The binder covers a patch of a DUF503 domain-containing protein from Gammaproteobacteria where a helix lies beside a strand. The helix presents a cluster of negatively charged glutamates. The strand mixes charged and nonpolar side chains and offers backbone groups for hydrogen bonding. The binder is a nanobody (VHH), whose three variable loops, CDR1 to CDR3, sit on a supporting framework.

Target sequence: MHIAILTLMFSLPGCGSLKEKRQCMGGLHARFGNTPSVAVCESGGRDRHDASEWTFVIVGLSKREVESQCSQIEEKLERTVDARVMNVEREFV

Starting nanobody: EVQLVESGGGVVQPGGSLRLSCAASGFLAEKGVIYWYRQAAGIERELIASIYKSGTANYVKSVKGRFTISRDNSENTMYLQMNSLRAEDTGLYYCATLAQNPGHNNLRLHWGQGTLVTVSS

Predicted complex (target, then binder):
Amino acid sequence: MHIAILTLMFSLPGCGSLKEKRQCMGGLHARFGNTPSVAVCESGGRDRHDASEWTFVIVGLSKREVESQCSQIEEKLERTVDARVMNVEREFV
Amino acid sequence: EVQLVESGGGVVQPGGSLRLSCAASGFLAEKGVIYWYRQAAGIERELIASIYKSGTANYVKSVKGRFTISRDNSENTMYLQMNSLRAEDTGLYYCATLAQNPGHNNLRLHWGQGTLVTVSS
């Protein structure tokens, strides 16, 4: 069993409220709640309207599988969130 | 150690085109994702385009349809073709990739030094 931790850091410079931030982030929690091998939370910036940090924990049967899932999650987020990606980090456990 | 070298920046008129290059060394067998970021004066660096090992490319709204990521298989070099350039595209352009953070068990973005693009009339 292999575990990866994927962290993305976002900036939302035109965002003026926490409600607006939720709209820009596109329902990340609900989107990944249907993927049993992936857990997700906003891990930083919860009380900021102009920034957000999100962490994903991915489990799989091989390192290649978890690396592929990290890339797929990142790919999808870049396409769908209305926010600037400031940083990306992956850790393998 | 991964090393990234951007090139191809310059001065161009609005509506013009430039092609930026990103040459990566020291990890030719490893591939990962390649990102393009840009930094305008007084603004934080922002992601504008990415390409994954799968061949999937993503673009932010402000450049979609004008910029295209491509690869030269003979040179193992990635390109950013920038068309219909606007004054707002002026800035430093960086390529980046995920590389091992020394002394740590994680991958973080590693950057080139950047190449300057100036769009002026």
């Amino acid at each position: 069993m292999h575990i990866a931790i994927l962290t993305l850091m976002f900036s939302l410079p035109g965002c003026g409220s926490l409600k607006e931030k939720r709209q820009c982030m596109g329902g990340l929690h609900a989107r990944f709640g249907n993927t049993p091998s992936v857990a997700v939370c906003e891990s930083g910036g919860r009380d900021r309207h102009d920034a957000s940090e999100w962490t994903f924990v991915i489990v799989g049967l091989s390192k290649r599988e978890v690396e592929s899932q990290c890339s797929q999650i990142e790919e999808k987020l870049e396409r769908t969130v209305d926010a600037r990606v400031m940083n990306v980090e992956r850790e393998f456990v | 150690e991964v090393q990234l070298v951007e090139s191809g920046g310059g001065v161009v008129q609005p509506g013009g085109s430039l092609r930026l290059s990103c040459a990566a060394s020291g990890f030719l067998a490893e591939k990962g994702v390649i990102y393009w970021y840009r930094q305008a004066a007084g603004i934080e660096r922002e992601l504008i385009a990415s390409i994954y090992k799968s061949g999937t490319a993503n673009y932010v709204k402000s450049v979609k349809g004008r910029f295209t990521i491509s690869r030269d298989n003979s040179e193992n070099t990635m390109y950013l073709q920038m068309n219909s350039l606007r004054a707002e595209d002026t800035g430093l352009y960086y390529c980046a990739t995920l590389a091992q953070n020394p002394g740590h068990n994680n991958l973080r973005l590693h950057w080139g030094q950047g190449t300057l693009v100036t769009v002026s009339s």

Residues are numbered sequentially along each chain, with no antibody numbering scheme. At the start, CDR1 and CDR2 meet the target's helix at Glu74, Glu75 and Glu78, while CDR3 follows its strand from Asn87 to Phe92. The framework adds contacts, mainly with target Arg84 to Met86.

All structures and binding effects here come from computation, not measurement. Each step edits the parent, meaning the best nanobody so far, and is compared with it.

## Step 1: Position 52

What does lysine in place of Tyr52 do in CDR2?

The predicted effect is negative, so the starting design remains the parent. Tyr52 lies against target Glu75 and hydrogen-bonds to that residue's backbone and to Glu78. The lysine variant cannot be placed reliably on the target. Although a positive charge looks suited to an acidic helix, a flexible chain may be a poor substitute for a flat ring.

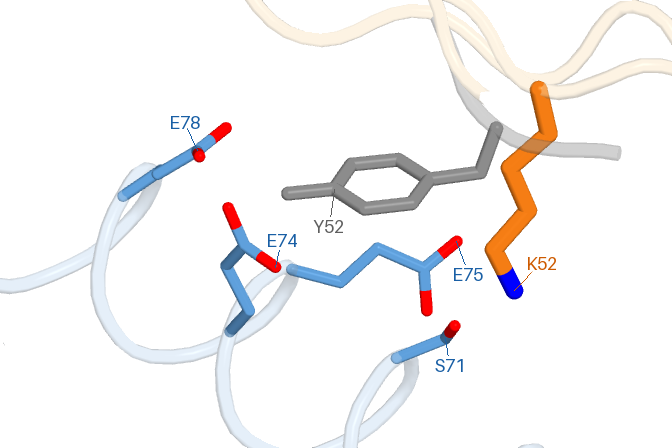
Lysine (orange) in place of Tyr52 (gray) is overlaid on the parent's pose, with target Ser71, Glu74, Glu75 and Glu78 in blue. The close-ups each come from a single predicted structure, whose polar contacts are dashed; the text goes by what most predictions agree on, which may be fewer bonds.

## Step 2: Position 105

How does the nanobody fare with valine in place of Asn105, in CDR3?

This edit is expected to hurt and is dropped. Asn105 hydrogen-bonds to the backbone of target Phe92, whereas the valine variant's contacts are uncertain. Valine is nonpolar and branches close to the backbone, so it may suit neither the polar contact nor the local loop shape.

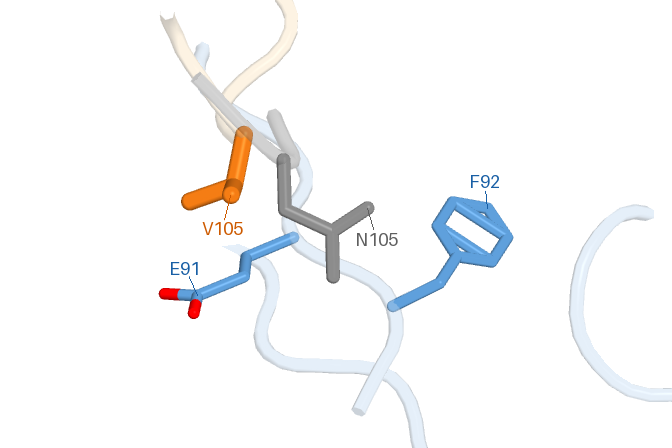
Valine in place of Asn105 appears beside target Glu91 and Phe92.

## Step 3: Positions 52 and 108

What follows from arginine in place of Tyr52 together with tyrosine in place of Arg108?

The pair is inferior by the score, and the parent stays. Tyr52 rests on the helix, and Arg108 in CDR3 touches target Glu89. No dependable arrangement emerges for the variant. As both parts of the interface change, the loss cannot be assigned to either edit.

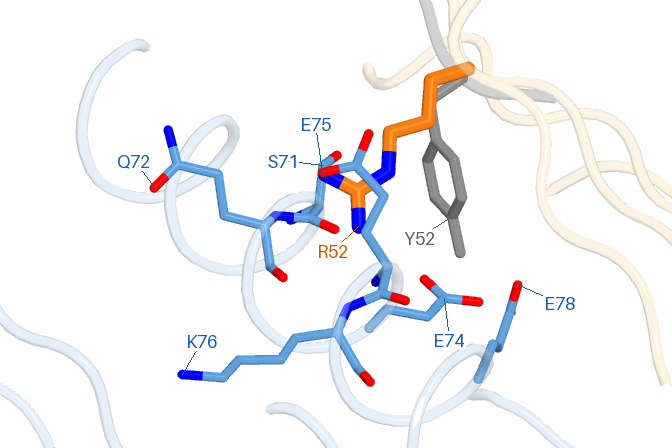
Arginine in place of Tyr52 is laid onto the parent's pose near target Glu74, Glu75, Lys76 and Glu78.

## Step 4: Positions 35, 52 and 106

What happens with phenylalanine in place of Tyr35, lysine in place of Tyr52 and lysine in place of Asn106?

Together they are predicted to impair binding, and none is kept. In the parent, Tyr35 of CDR1 touches and hydrogen-bonds to target Glu74, while Asn106 of CDR3 bonds to target Glu89 and lies against Glu91. The new contacts are unresolved. Lys52 is already unfavorable alone, so this says little about the other two edits.

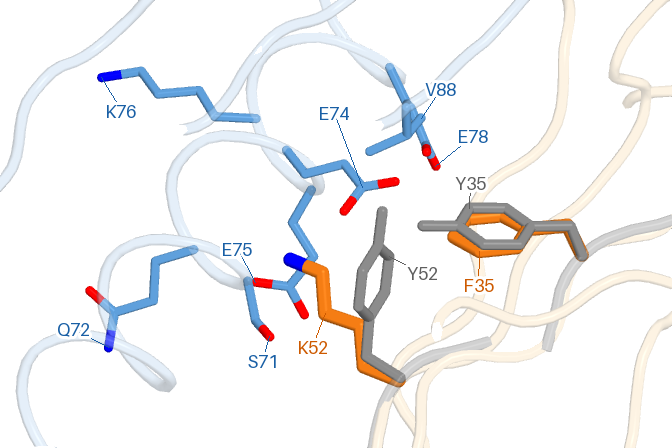
Lysine in place of Tyr52 and phenylalanine in place of Tyr35 are overlaid on the parent's pose by target Glu74, Glu75, Glu78 and Val88.

## Step 5: Position 107

What is the effect of glutamate in place of Leu107, in CDR3?

The predicted effect is about neutral, and the parent keeps leucine. Either residue rests against target Phe92 and forms a backbone-to-backbone hydrogen bond with target Arg90. That bond needs no particular side chain, which may explain why so different a residue is tolerated.

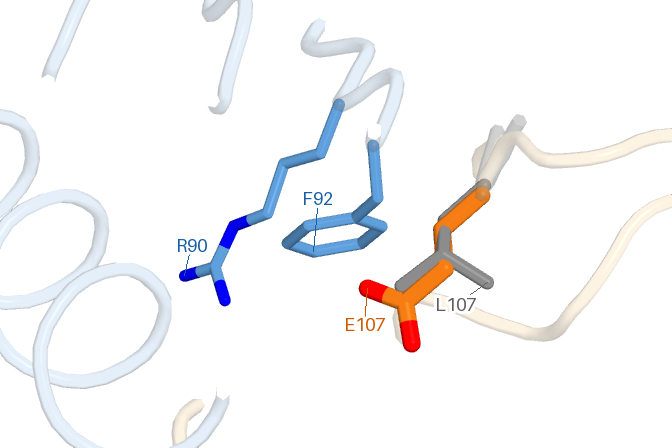
Glutamate in place of Leu107 is shown with target Arg90 and Phe92.

## Step 6: Positions 52 and 109

How do histidine in place of Tyr52 and isoleucine in place of Leu109 perform?

They are expected to hurt and are set aside. The parent has Tyr52 against the helix and Leu109, in CDR3, against target Asn87, but the variant's position is unclear. Histidine has a smaller, more polar ring, and isoleucine branches earlier than leucine. Either difference could disturb the fit.

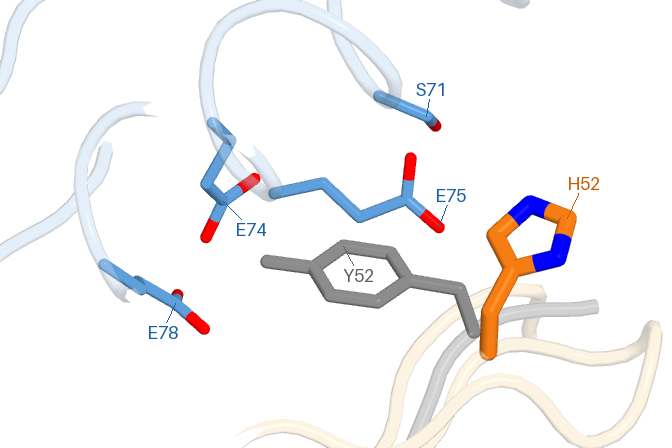
Histidine in place of Tyr52 is superimposed on the parent's pose beside target Ser71, Glu74, Glu75 and Glu78.

## Step 7: Positions 58 and 105

What comes of leucine in place of Asn58 with tyrosine in place of Asn105?

The predicted effect is negative, leaving the parent as it is. Asn58 in CDR2 hydrogen-bonds to the backbone of target Glu75 and touches Glu78, while Asn105 bonds to the backbone of target Phe92. Both amide side chains are removed, and without a trustworthy model of the complex their roles cannot be separated here.

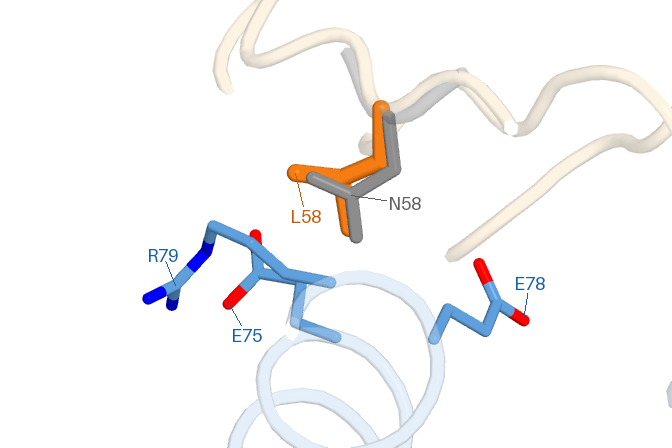
Leucine in place of Asn58 is laid onto the parent's pose with target Glu75, Glu78 and Arg79.

## Step 8: Positions 58 and 107

What if leucine in place of Asn58 comes with glutamate in place of Leu107?

This variant is roughly level with the parent by the score and is not adopted. Leu58 gives up the hydrogen bond but lies against target Glu78 and Arg79. Glu107 retains the old contacts and adds a salt bridge to target Arg90, though it also nears the like charge of target Glu67. Elsewhere, binder Tyr35 loses its packing with target Glu74, and binder Tyr52 its bond to the helix backbone. Gains and losses may cancel, which casts suspicion on Tyr105 in step 7.

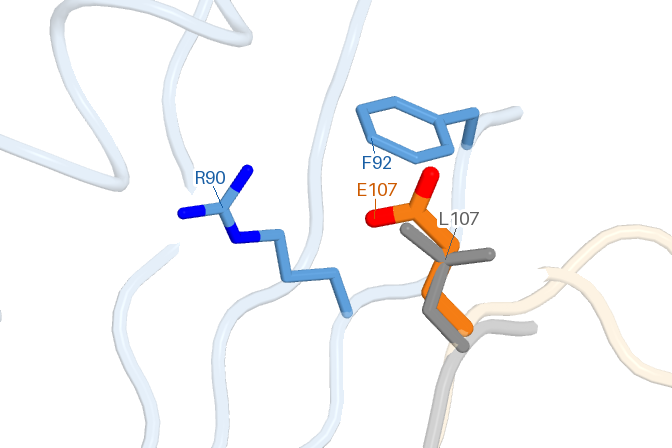
Glutamate in place of Leu107 appears next to target Arg90 and Phe92.

## Step 9: Positions 52 and 109

Where do tryptophan in place of Tyr52 and valine in place of Leu109 leave the design?

It is inferior by the score, so both edits are discarded. The parent's contacts from these positions to target Glu75, Glu78 and Asn87 have no reliably modelled counterparts. Tryptophan may be too bulky for the helix, or valine too short to reach the strand.

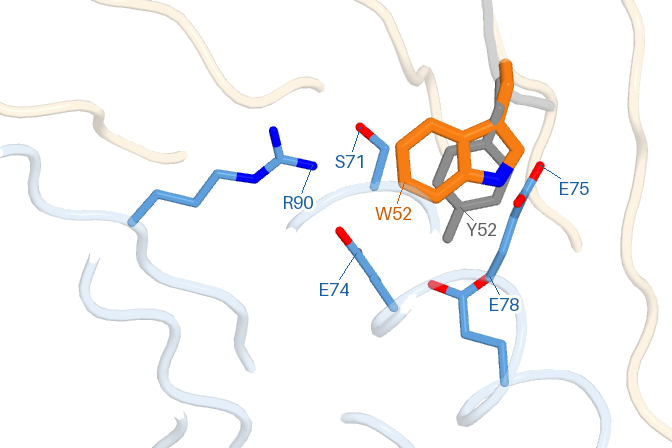
Tryptophan in place of Tyr52 is overlaid on the parent's pose among target Glu74, Glu75, Glu78 and Arg90.

## Step 10: Positions 58 and 105

What results from tyrosine in place of Asn58 and arginine in place of Asn105?

The combination is predicted to impair binding and is not kept. Two compact residues that bond to the target's backbone, at Glu75 and Phe92, give way to much larger ones. Crowding is a plausible cause, but the variant's placement is too doubtful to show it.

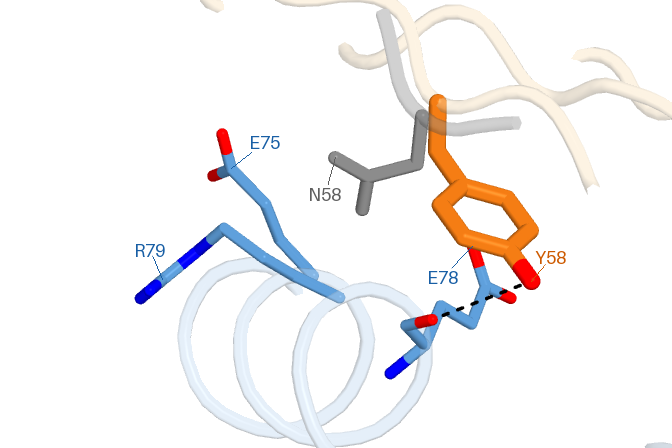
Tyrosine in place of Asn58 is drawn with target Glu75, Glu78 and Arg79.

## Step 11: Positions 35 and 105

How does the design respond to threonine in place of Tyr35 and serine in place of Asn105?

These edits are expected to hurt, and the parent stands. The original residues hydrogen-bond to target Glu74 and the backbone of target Phe92. Their replacements are polar too, but shorter, and may not span the same gaps. No clear binding geometry is available to check this.

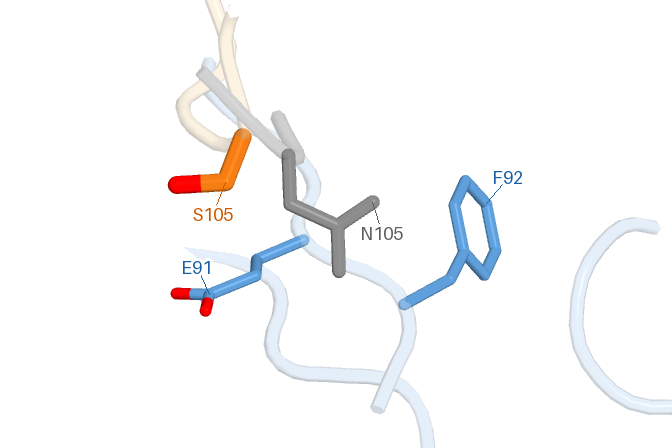
Serine in place of Asn105 is superimposed on the parent's pose near target Glu91 and Phe92.

## Step 12: Positions 50, 105 and 109

What do aspartate in place of Ser50, leucine in place of Asn105 and glycine in place of Leu109 do together?

Their predicted effect is negative, and all are dropped. Ser50 in CDR2 hydrogen-bonds to target Glu78, while the other two meet target Phe92 and Asn87. The new interface is undetermined, and each edit has a possible cost: aspartate could repel the glutamate, leucine lacks a polar group, and glycine has no side chain to pack.

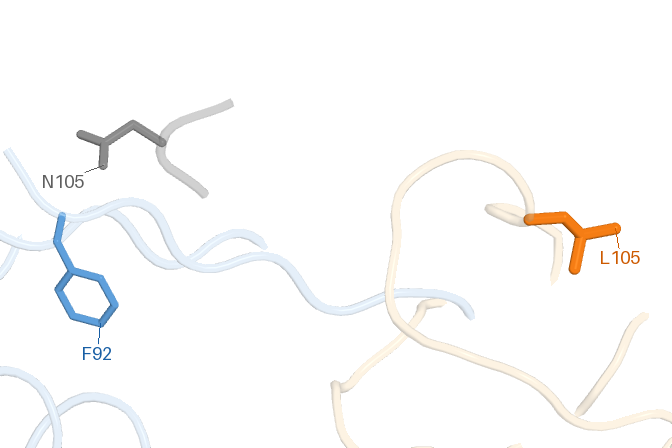
Leucine in place of Asn105 is laid onto the parent's pose beside target Phe92.

## Step 13: Position 50

What about histidine in place of Ser50 on its own?

It is inferior by the score, so serine stays. Serine reaches target Glu78 with a small hydroxyl group, whereas the histidine variant finds no convincing position. Histidine can also donate a hydrogen bond, so its size is the likelier problem.

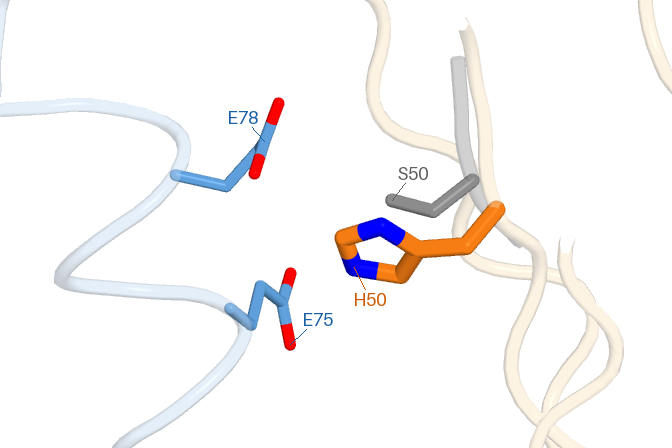
Histidine in place of Ser50 is shown with target Glu75 and Glu78.

## Step 14: Position 106

How does isoleucine in place of Asn106 affect the design?

It is predicted to improve binding, and this variant becomes the parent. Asn106 hydrogen-bonds to target Glu89 and rests against Glu91, while Ile106 keeps only the Glu91 contact. The contacts alone do not explain the gain. Isoleucine may fit the nonpolar stem of the glutamate, or favor an extended backbone alongside the target's strand.

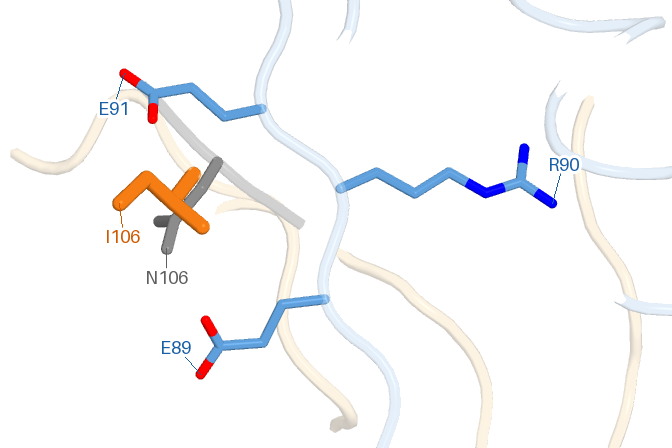
Isoleucine in place of Asn106 appears with target Glu89, Arg90 and Glu91.

## Step 15: Position 32

What does proline in place of Gly32 do in CDR1?

It is expected to make little difference and is not carried forward. Neither residue has a lasting contact with the target, yet the interface shifts. Binder Tyr52 gains a bond to the backbone of target Glu74 and packing with Glu78. Binder Tyr35 loses its hold on target Glu74, and binder Leu47 its packing with target Val85. Proline restricts the backbone and may redistribute contacts without net benefit.

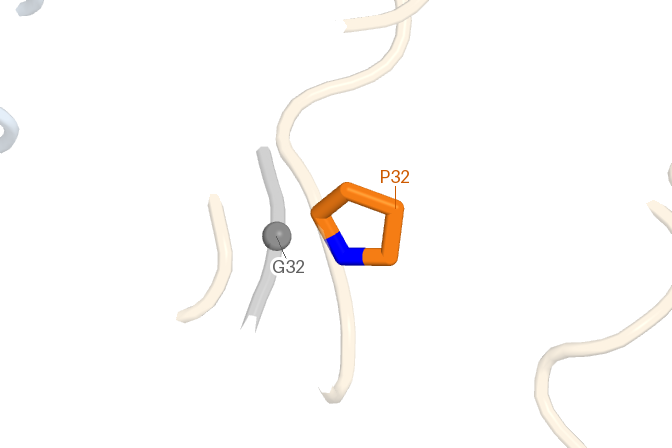
Proline in place of Gly32 is shown with no target residue near enough to draw.

## Step 16: Positions 50 and 58

What happens with arginine in place of Ser50 and histidine in place of Asn58?

The predicted effect is strongly negative, and the parent is retained. Ser50 bonds to target Glu78, and Asn58 bonds to the backbone of target Glu75 while touching Glu78 and Arg79. The variant yields no credible complex. As in step 13, bulk at position 50 may be to blame, even with a complementary charge, though His58 could contribute.

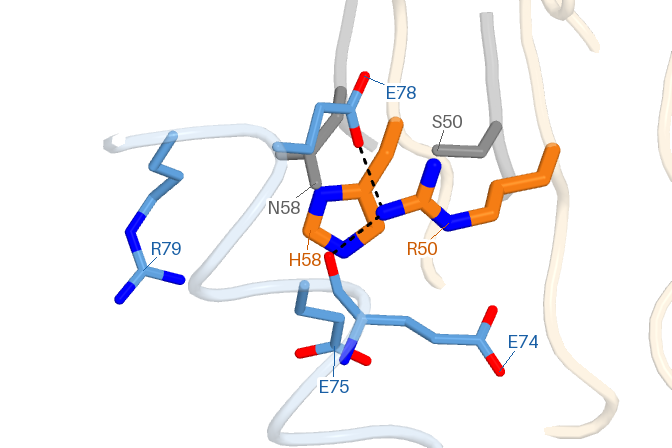
Arginine in place of Ser50 and histidine in place of Asn58 are drawn with target Glu74, Glu75, Glu78 and Arg79.

## Step 17: Positions 52 and 99

What comes of phenylalanine in place of Tyr52 with leucine in place of Ala99?

The variant is superior by the score and becomes the parent. Phe52 keeps the ring against target Glu74 and Glu75 but lacks tyrosine's hydrogen bonds, and binder Asn58 gains a bond to target Glu78. Position 99, in CDR3, has no consistent target contact before or after. The ring therefore seems more important than its hydroxyl, although neither edit can be credited alone.

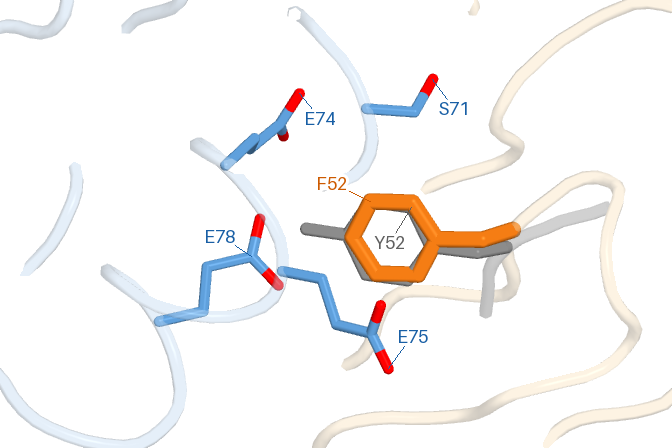
Phenylalanine in place of Tyr52 appears beside target Ser71, Glu74, Glu75 and Glu78.

## Step 18: Positions 32, 34 and 101

How do proline in place of Gly32, leucine in place of Ile34 and valine in place of Asn101 fare together?

They are expected to help, and all three join the parent. Positions 32 and 34 lie in CDR1 and 101 in CDR3. None engages the target steadily in either design, so direct contacts offer no explanation. Loop shape or internal packing may be involved. Pro32 alone is about neutral on an earlier parent, but its share here is unknown.

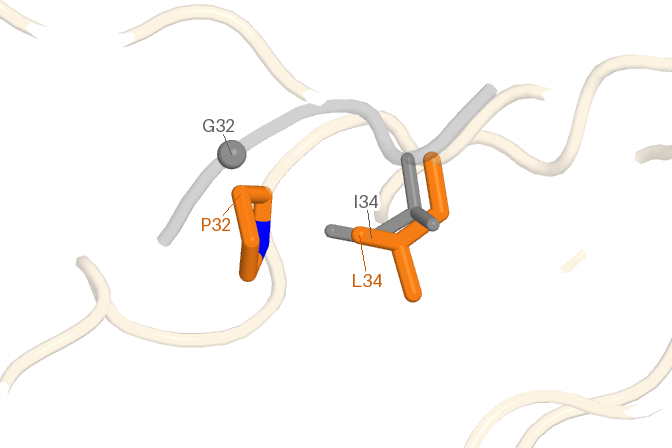
Proline in place of Gly32 and leucine in place of Ile34 are shown with no target residue within drawing range.

## Step 19: Position 35

What is the effect of tryptophan in place of Tyr35?

It is predicted to impair binding severely, so tyrosine stays. Tyr35 touches and hydrogen-bonds to target Glu74, whereas Trp35 bonds to target Glu78. Binder Asn58 loses its contacts with that glutamate, and binder Leu47 loses its backbone pairing with target Val85. New bonds from binder Tyr37 and Asn105 to the backbones of target Val85 and Phe92, respectively, apparently do not compensate. The larger ring may push the interface out of alignment.

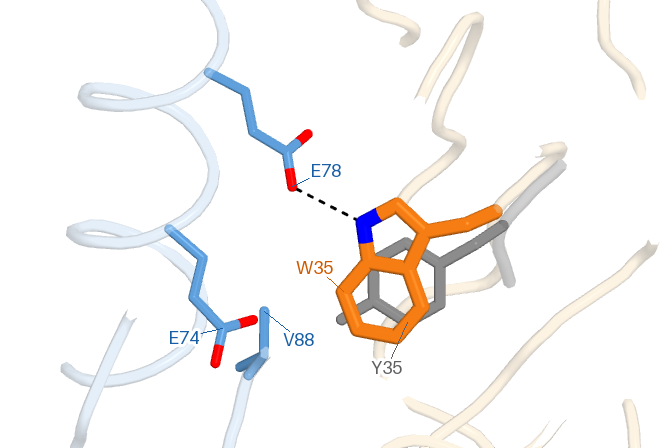
Tryptophan in place of Tyr35 is drawn with target Glu74, Glu78 and Val88.

## The design and its target

The best design is that of step 18, which is far superior to the start by the score, with a moderately confident predicted interface. It carries Pro32, Leu34, Phe52, Leu99, Val101 and Ile106.

Final nanobody: EVQLVESGGGVVQPGGSLRLSCAASGFLAEKPVLYWYRQAAGIERELIASIFKSGTANYVKSVKGRFTISRDNSENTMYLQMNSLRAEDTGLYYCATLLQVPGHNILRLHWGQGTLVTVSS

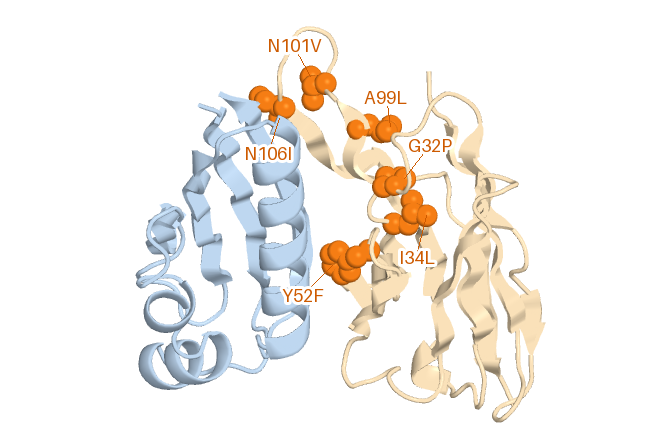
The whole final complex shows the target in pale blue and the binder in pale orange, with side chains that differ from the start as orange spheres.

Against the acidic helix, the predictions favor well-sized rings and small neutral hydrogen-bond donors. Binder Tyr35 meets target Glu74, and binder Phe52 lies across Glu74, Glu75 and Glu78. The binder's Ser50, Thr56 and Asn58 supply hydrogen bonds to the latter two glutamates.

Along the strand, the favored design pairs the backbones of binder Leu47, Asn105 and Leu107 with those of target Val85, Phe92 and Arg90, respectively. Nonpolar Leu98, Ile106 and Leu109 of the binder cover the strand's side chains. Binder Glu46, Lys61 and Arg108 form salt bridges with target Arg84, Asp82 and Glu89, in that order.

The predictions argue against adding positive charge at binder positions 50 or 52 simply because the helix is acidic. They also disfavor bulk at 50, tryptophan at 35 and replacing Asn105, while the case for keeping Leu109 rests only on combined edits. Position 107 tolerates glutamate, and 58 tolerates leucine alongside it. Overall, they favor tyrosine at 35, serine at 50, a six-membered aromatic ring at 52, asparagine at 105 and isoleucine at 106.